# Fitting a minibinder to a MoaF-like domain

A phenylalanine offers its aromatic ring from a strand near the C-terminus of our target, the MoaF-like domain-containing protein of *Conidiobolus coronatus*. Around it lie an isoleucine, a proline and a mixture of charged and polar side chains.

The target sequence is: MKYFLTILFATIFGLSTTVSARLTTNPLIGKTLKFSYPKEGYEYISKYLNETHLEWKILKTPDNQPVRTGTEAYTFRKIAKNIYFISWSEANGTDVIHIIDMNESKIFAHITFKDEQNPDGRRKKLNREGFVIDQT

The starting design is a helical minibinder of 66 residues: SRRERRLAKLEEAAEALNAGEYSEETRAAFREFKRVVQDPDATDEEFEAAGDEFKRLVKEEKARNQ

In silico complex, binder last:
């Protein structure tokens, strides 16, 4: 019967969606992570509130600037075992990408923003590397 | 508190690991230290042993690279 192949396809598709759901499970939800960037002198915390929003707070800056906080809509992806991609865009036009390696407690941050000297050109960028501790 | 002190030591270890490139043996010792720090039932002896092993390996690799 021609329809046996249709039934098998639907079964395979169902297994695929189950695997996809597990791969999109975000184990950071409910966690508070402390990020430290010793070369730049920054410290931050992030709390992953739910699947869509995180809250961040600056704990330390190199020039003792006032404490700032924010709430962001983020994108999550597991890219390998205990290694996560997190990204968001801030209202001021800053874009942030985090690669978080919880195996080795490493953080890599890629941050882009407007170049005020060349507003129609390439964006300014910063790359920061440091370490991360789960403080939950 | 005991938990806060153990987290501070793990933070020191993470900073040390971040400051250089280390062998798989040293990275594995860090992962074991992290596991022990995060285990609320780990004894002080287990905590000290795991931390000391990581520090020993870091020190040995830094000496080899001098």
């Amino acid at each position: 019967m021609k329809y046996f192949l249709t039934i098998l396809f639907a079964t395979i598709f169902g297994l695929s969606t189950t695997v996809s759901a597990r791969l999109t499970t975000n184990p950071l939800i409910g966690k508070t992570l402390k990020f430290s960037y010793p070369k730049e002198g920054y410290e931050y915390i992030s709390k992953y509130l739910n699947e869509t929003h995180l809250e961040w707070k600056i704990l330390k800056t190199p020039d003792n600037q006032p404490v700032r906080t924010g709430t962001e809509a983020y994108t999550f992806r597991k890219i390998a075992k205990n290694i996560y991609f997190i990204s968001w865009s801030e209202a001021n036009g800053t874009d942030v990408i985090h690669i978080i390696d919880m195996n080795e407690s490493k953080i890599f941050a890629h941050i882009t923003f407007k170049d005020e000297q060349n507003p129609d050109g390439r964006r300014k960028k910063l790359n920061r590397e440091g370490f991360v501790i789960d403080q939950t | 508190s005991r938990r806060e002190r153990r987290l501070a030591k793990l933070e020191e270890a993470a900073e040390a690991l971040n400051a250089g490139e280390y062998s798989e043996e040293t990275r594995a010792a860090f992962r074991e230290f992290k596991r022990v720090v995060q285990d609320p039932d780990a004894t002080d002896e287990e905590f000290e042993a795991a931390g000391d092993e990581f520090k020993r390996l870091v020190k040995e690799e830094k000496a080899r690279n001098q």

Every structure and binding outcome here comes from computation rather than experiment.

At the start, binder helix 1 lies across the target's F131 and I133. Helix 2 meets the target's segment from M102 to S105. Each mutant is made from the best design so far, called the parent, and is compared with it.

## Helices against the target's C-terminal stretch

I need a binder predicted to be at least as good as the parent. Does the Q38->K mutant clear that bar?

No, it falls far short. Binder Q38, on helix 2, only grazes the target's D134. A lysine might seem a natural partner for that aspartate, but the mutant cannot be placed reliably on the target, so there are no new contacts to explain the loss.

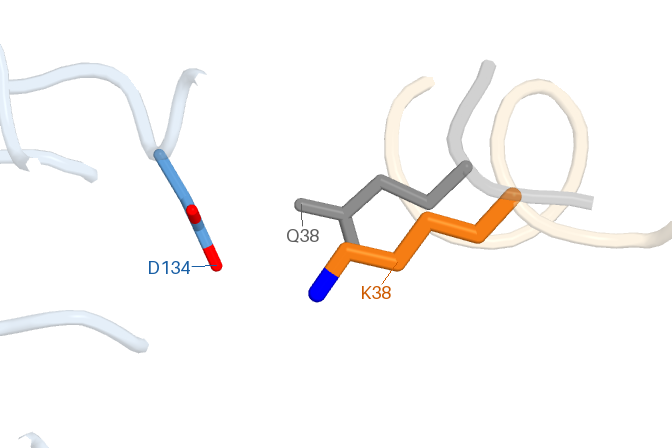
Q38->K is shown near target D134, with the mutant laid onto the parent's pose, the old side chain in gray, the new one in orange and the target in blue. Dashes in these pictures mark polar contacts in a single prediction; a bond that most other predictions lack is treated as absent in the text.

Weaker or stronger in prediction: the binder with N18->F?

Stronger. On helix 1, N18 rests against the target's G130 and F131. Phenylalanine keeps both contacts and also reaches the target's P38 and E129. Its broad, nonpolar ring probably covers this patch better than a small amide can. This mutant becomes the parent.

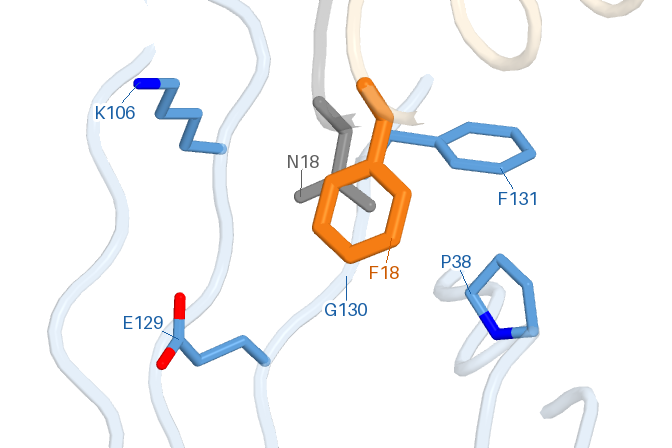
N18->F is shown with target P38, K106, E129, G130 and F131.

Is R3->M + E11->K positive, negative or null for predicted affinity?

Strongly negative, most likely. Both changes lie on helix 1. Methionine gives up R3's hydrogen bonds to the backbone of target Q135 and T136. Binder E11 forms a salt bridge with target K34 while sitting near the like charge of target E43. Lysine reverses the arrangement, pairing with E43 and facing K34, and still packs against target F131. Either the lost hydrogen bonds or the reversed charge could be responsible.

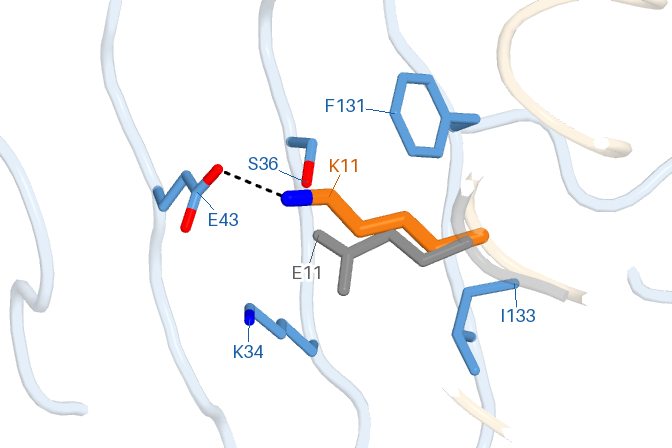
E11->K is shown with target K34, S36, E43, F131 and I133.

Is the Q38->Y mutant predicted to be a stronger or weaker binder than the parent?

Stronger. Where glutamine hardly reaches the target's D134, tyrosine lies against it and hydrogen-bonds to its backbone. A rigid ring tipped with a hydroxyl can do both jobs at once, which plausibly explains the gain. Y38 joins F18 in the parent.

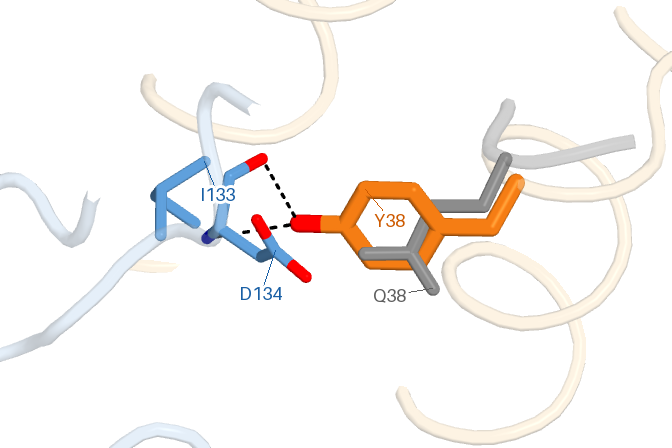
Q38->Y is shown with target I133 and D134.

I need predicted binding at least equal to the parent's. Does R3->T deliver it?

Yes, it roughly matches it. Arginine reaches from the start of helix 1 to the backbone of target Q135 and T136, whereas the short threonine makes no lasting contact. Elsewhere, binder R31 gains packing against target N103. That may compensate, or hydrogen bonds to a chain end may simply be worth little. The result casts suspicion on E11->K in the earlier double mutant, without isolating it. The parent keeps R3.

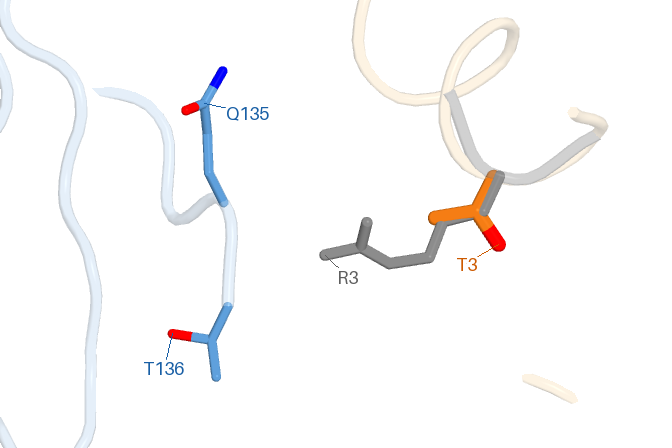
R3->T is shown with target Q135 and T136.

## Helix 2 and the segment around target S105

Weaker or stronger, as modelled: the binder with K34->N?

Much weaker. The binder's own K34, on helix 2, donates hydrogen bonds to the backbone of target M102 and N103 and also bonds to target S105. With asparagine, no dependable bound arrangement emerges. Lysine's long reach and charged tip probably let it gather these partners in a way that a short, neutral amide cannot.

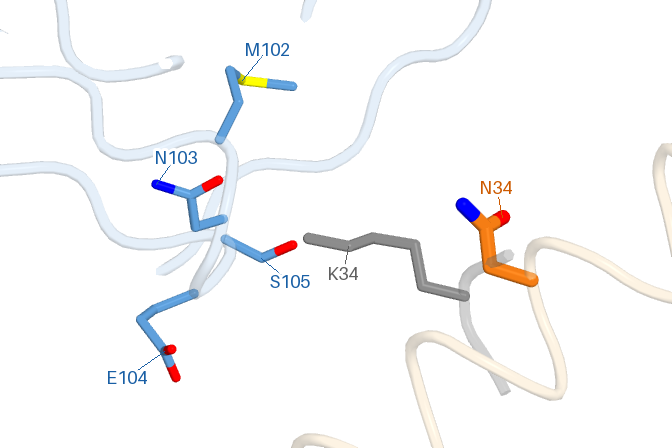
Binder K34->N is shown with target M102, N103, E104 and S105, the mutant laid onto the parent's pose.

How does F30->D rate for predicted affinity: positive, negative or null?

Negative, most likely. Binder F30, a helical turn from binder K34, packs against the target's S105. Aspartate only brushes that serine, and binder E11 also loses its packing on target F131. Replacing a large ring with a small carboxylate probably leaves a gap and puts a charge where it is harder to hydrate.

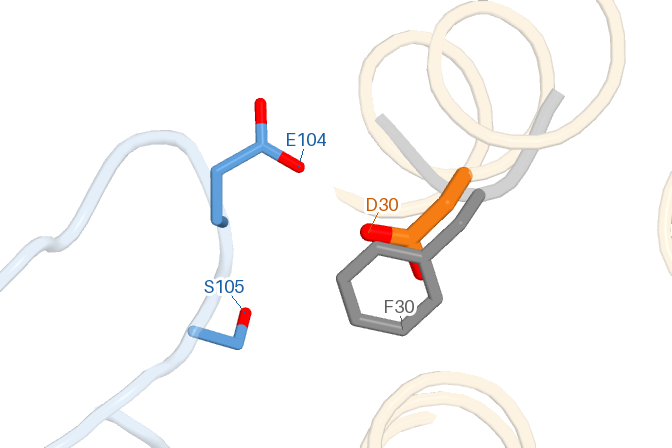
F30->D is shown with target E104 and S105.

Is the F30->L mutant expected to bind more strongly or more weakly than the parent?

More weakly. Leucine is hydrophobic, yet it too reduces the packing on target S105 to a glancing touch. Binder R31 gains contact with target N103, but binder K34 loses its hydrogen bond to that residue's backbone. The ring's size and shape therefore seem to matter beyond its nonpolar character.

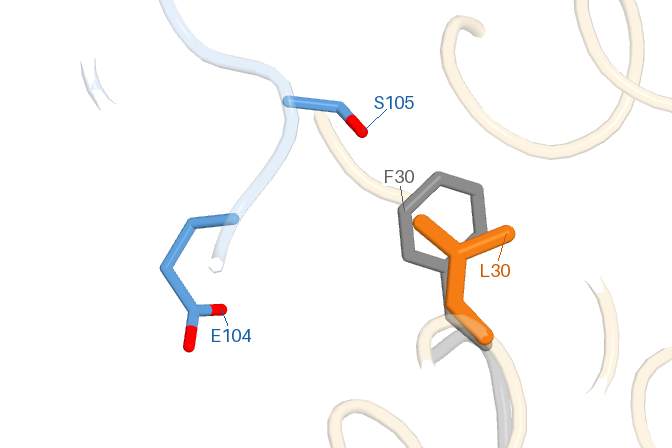
F30->L is shown with target E104 and S105.

I need a mutant that at least equals the parent in prediction. Does F30->T clear that bar?

No, it falls far short. Threonine makes no sustained target contact where phenylalanine meets S105, and binder E11 stops packing against target K34. A short, beta-branched side chain probably cannot span the distance, and it is also less comfortable in a helix. The parent keeps F30.

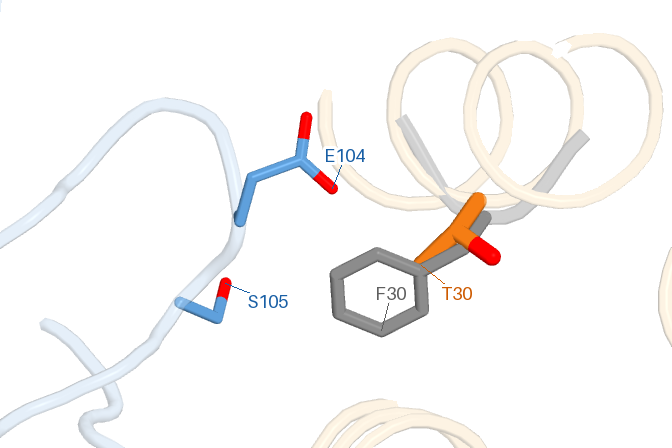
F30->T is shown with target E104 and S105.

## Side chains facing target D134 and F131

Weaker or stronger in prediction: the binder with Y38->K?

Much weaker. Tyrosine's packing and backbone hydrogen bond at target D134 disappear, lysine finds no stable partner, and the binder sits differently on the target. Lysine has now fared badly here in two parents, which suggests that a nearby aspartate is not enough to make a positive charge useful.

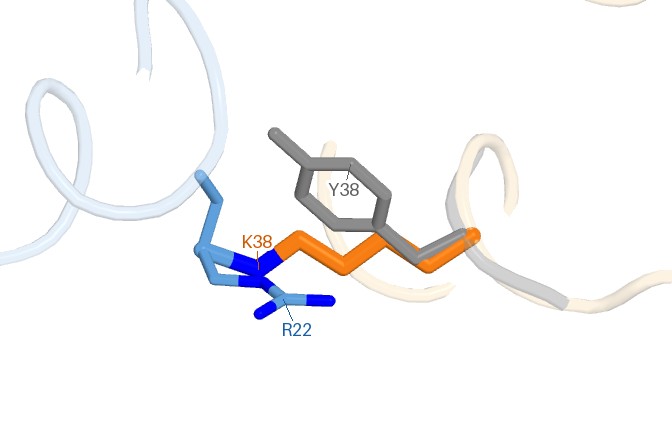
Y38->K is shown with target R22, the parent binder laid onto the mutant's pose.

Is E15->Y positive, negative or null for computed affinity?

Null, most likely. On helix 1, E15 packs against the target's F131. Tyrosine keeps that contact and adds target P38, while binder E11 loses its packing against target K34. The gain and loss may cancel, so an extra aromatic contact need not improve the interface as a whole. The change is not carried forward.

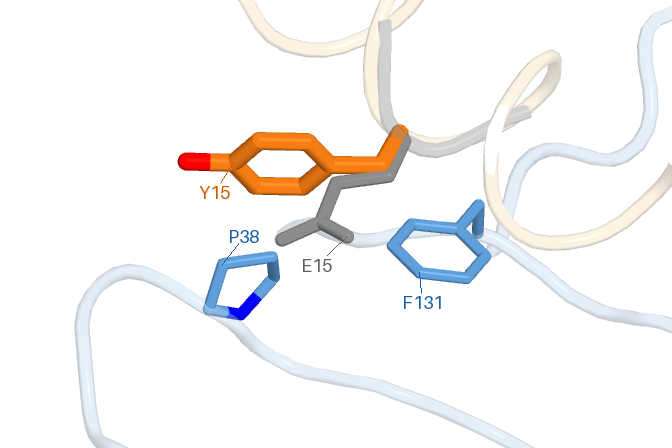
E15->Y is shown with target P38 and F131.

Is the Y38->L mutant modelled as a stronger or weaker binder than the parent?

Far weaker. Leucine only skims the target's D134, and its side chain cannot replace tyrosine's hydrogen bond to the backbone there. Hydrophobic bulk alone appears to be a poor substitute beside this polar residue.

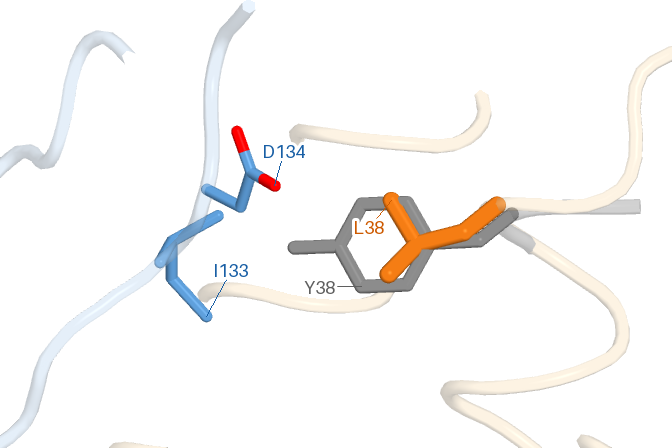
Y38->L is shown with target I133 and D134.

I need to preserve or improve the parent's predicted binding. Does Y38->I manage that?

No, it misses by a wide margin. Isoleucine loses both the packing and the hydrogen bond at target D134 and holds no other target contact. Together with glutamine, lysine and leucine, it suggests that this position rewards tyrosine's combination of reach, flat surface and polar tip, though the ring and hydroxyl are not tested separately. Y38 stays.

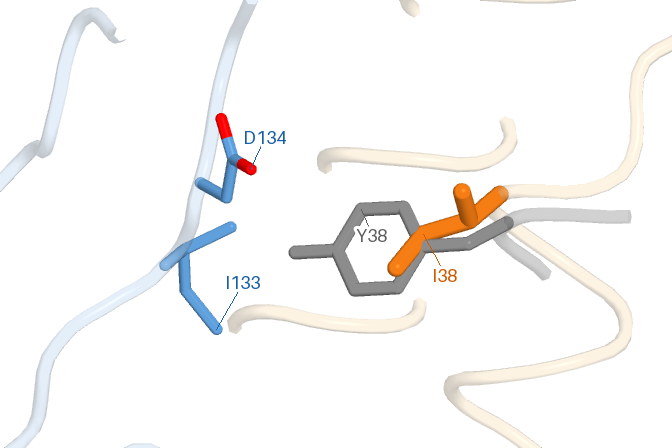
Y38->I is shown with target I133 and D134.

## The helix 1 face and positions away from the target

Weaker or stronger, as computed: the binder with E15->R + K62->E?

Stronger. Arginine at binder position 15 keeps the packing on target F131 and adds a salt bridge to target E43. Its long stem can lie along a ring while its charged tip reaches a carboxylate. Binder position 62, on helix 3, has no persistent target contact as either lysine or glutamate. The new bridge is a plausible explanation, but neither change is tested alone, so the credit belongs to the pair. Both enter the parent.

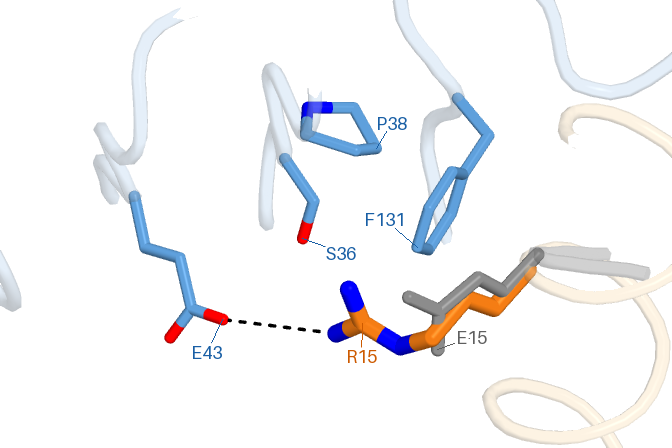
E15->R is shown with target S36, P38, E43 and F131.

How does L17->R rate for predicted affinity: positive, negative or null?

Strongly negative, most likely. Binder L17, on helix 1, makes no regular contact with the target, yet the arginine mutant has no trustworthy placement on it. The contacts do not explain this. One possibility is that leucine helps hold the binder's helices together and a charged replacement disturbs them.

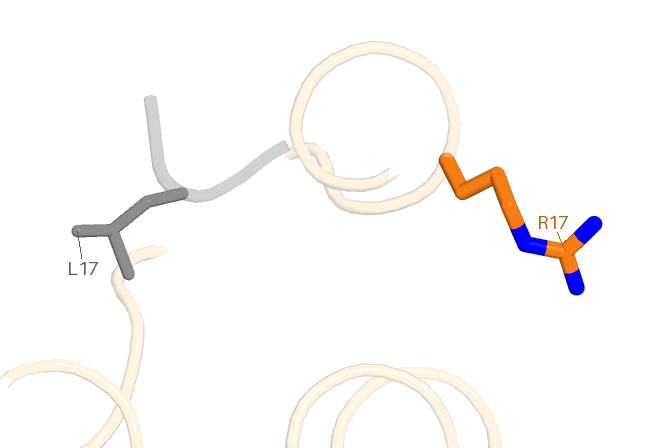
L17->R is shown with the mutant laid onto the parent's pose and no target residue near enough to draw.

Is the F33->Y + D52->A mutant predicted to be a stronger or weaker binder than the parent?

Neither, it is about on par. Binder positions 33, on helix 2, and 52, on helix 3, do not engage the target steadily before or after. Adding a hydroxyl at one and removing a charge at the other seems to be tolerated, and the parent stays as it is.

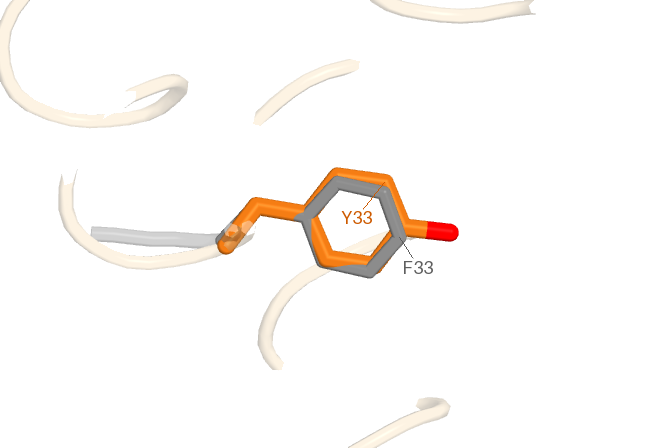
F33->Y is shown with no target residue near enough to draw.

I need a binder predicted to be at least as good as the parent. Does L7->T + E11->Q clear that bar?

No, it falls short. On helix 1, L7 lightly touches target I133 and D134, and threonine makes similarly faint contacts that extend to target Q135. At binder position 11, glutamine trades the salt bridge with target K34 for hydrogen bonds to target K34 and S36. It avoids the like charge of target E43 and packs against target K34 and I133, but no longer against F131. Binder R3 also loses its hydrogen bond to the backbone of target Q135. Neutral hydrogen bonds may not repay the lost bridge and packing, although L7->T could contribute too.

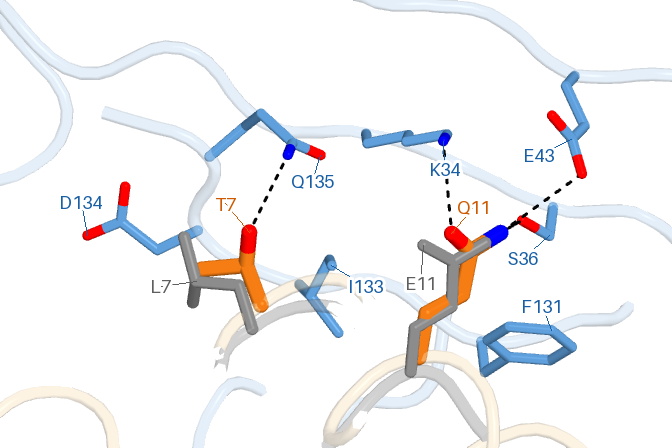
L7->T + E11->Q is shown with target K34, S36, E43, F131, I133, D134 and Q135.

## The whole interface

The best design carries E15->R + N18->F + Q38->Y + K62->E. It is predicted to bind far better than the starting design, and its interface is modelled with confidence.

Its sequence is: SRRERRLAKLEEAARALFAGEYSEETRAAFREFKRVVYDPDATDEEFEAAGDEFKRLVKEEEARNQ

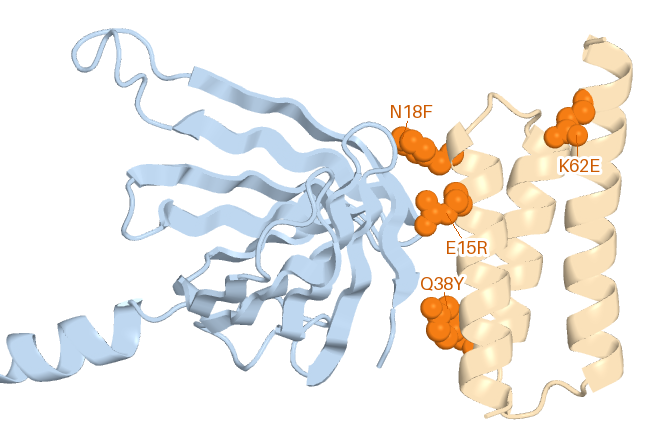
The whole final complex is shown with the target in pale blue, the binder in pale orange and the side chains that differ from the start as orange spheres.

On binder helix 1, the predictions favor nonpolar cover for the target's F131 and I133. L10 and A14 supply part of it, and an aromatic ring at position 18 extends it toward target P38. Complementary charges border this patch, with binder E11 facing target K34 and binder R15 facing target E43, although the evidence for both bridges comes from double mutants.

On helix 2, they favor phenylalanine at position 30 against target S105, lysine at 34 to hydrogen-bond with target M102, N103 and S105, and tyrosine at 38 to reach the backbone of target D134. Binder R27 and R31 form salt bridges with target E104, but their worth is untested.

The predictions tolerate threonine at binder position 3. They argue against smaller side chains at 30, asparagine at 34, lysine or branched aliphatic residues at 38, and arginine at 17, even though the leucine it replaces does not hold the target directly.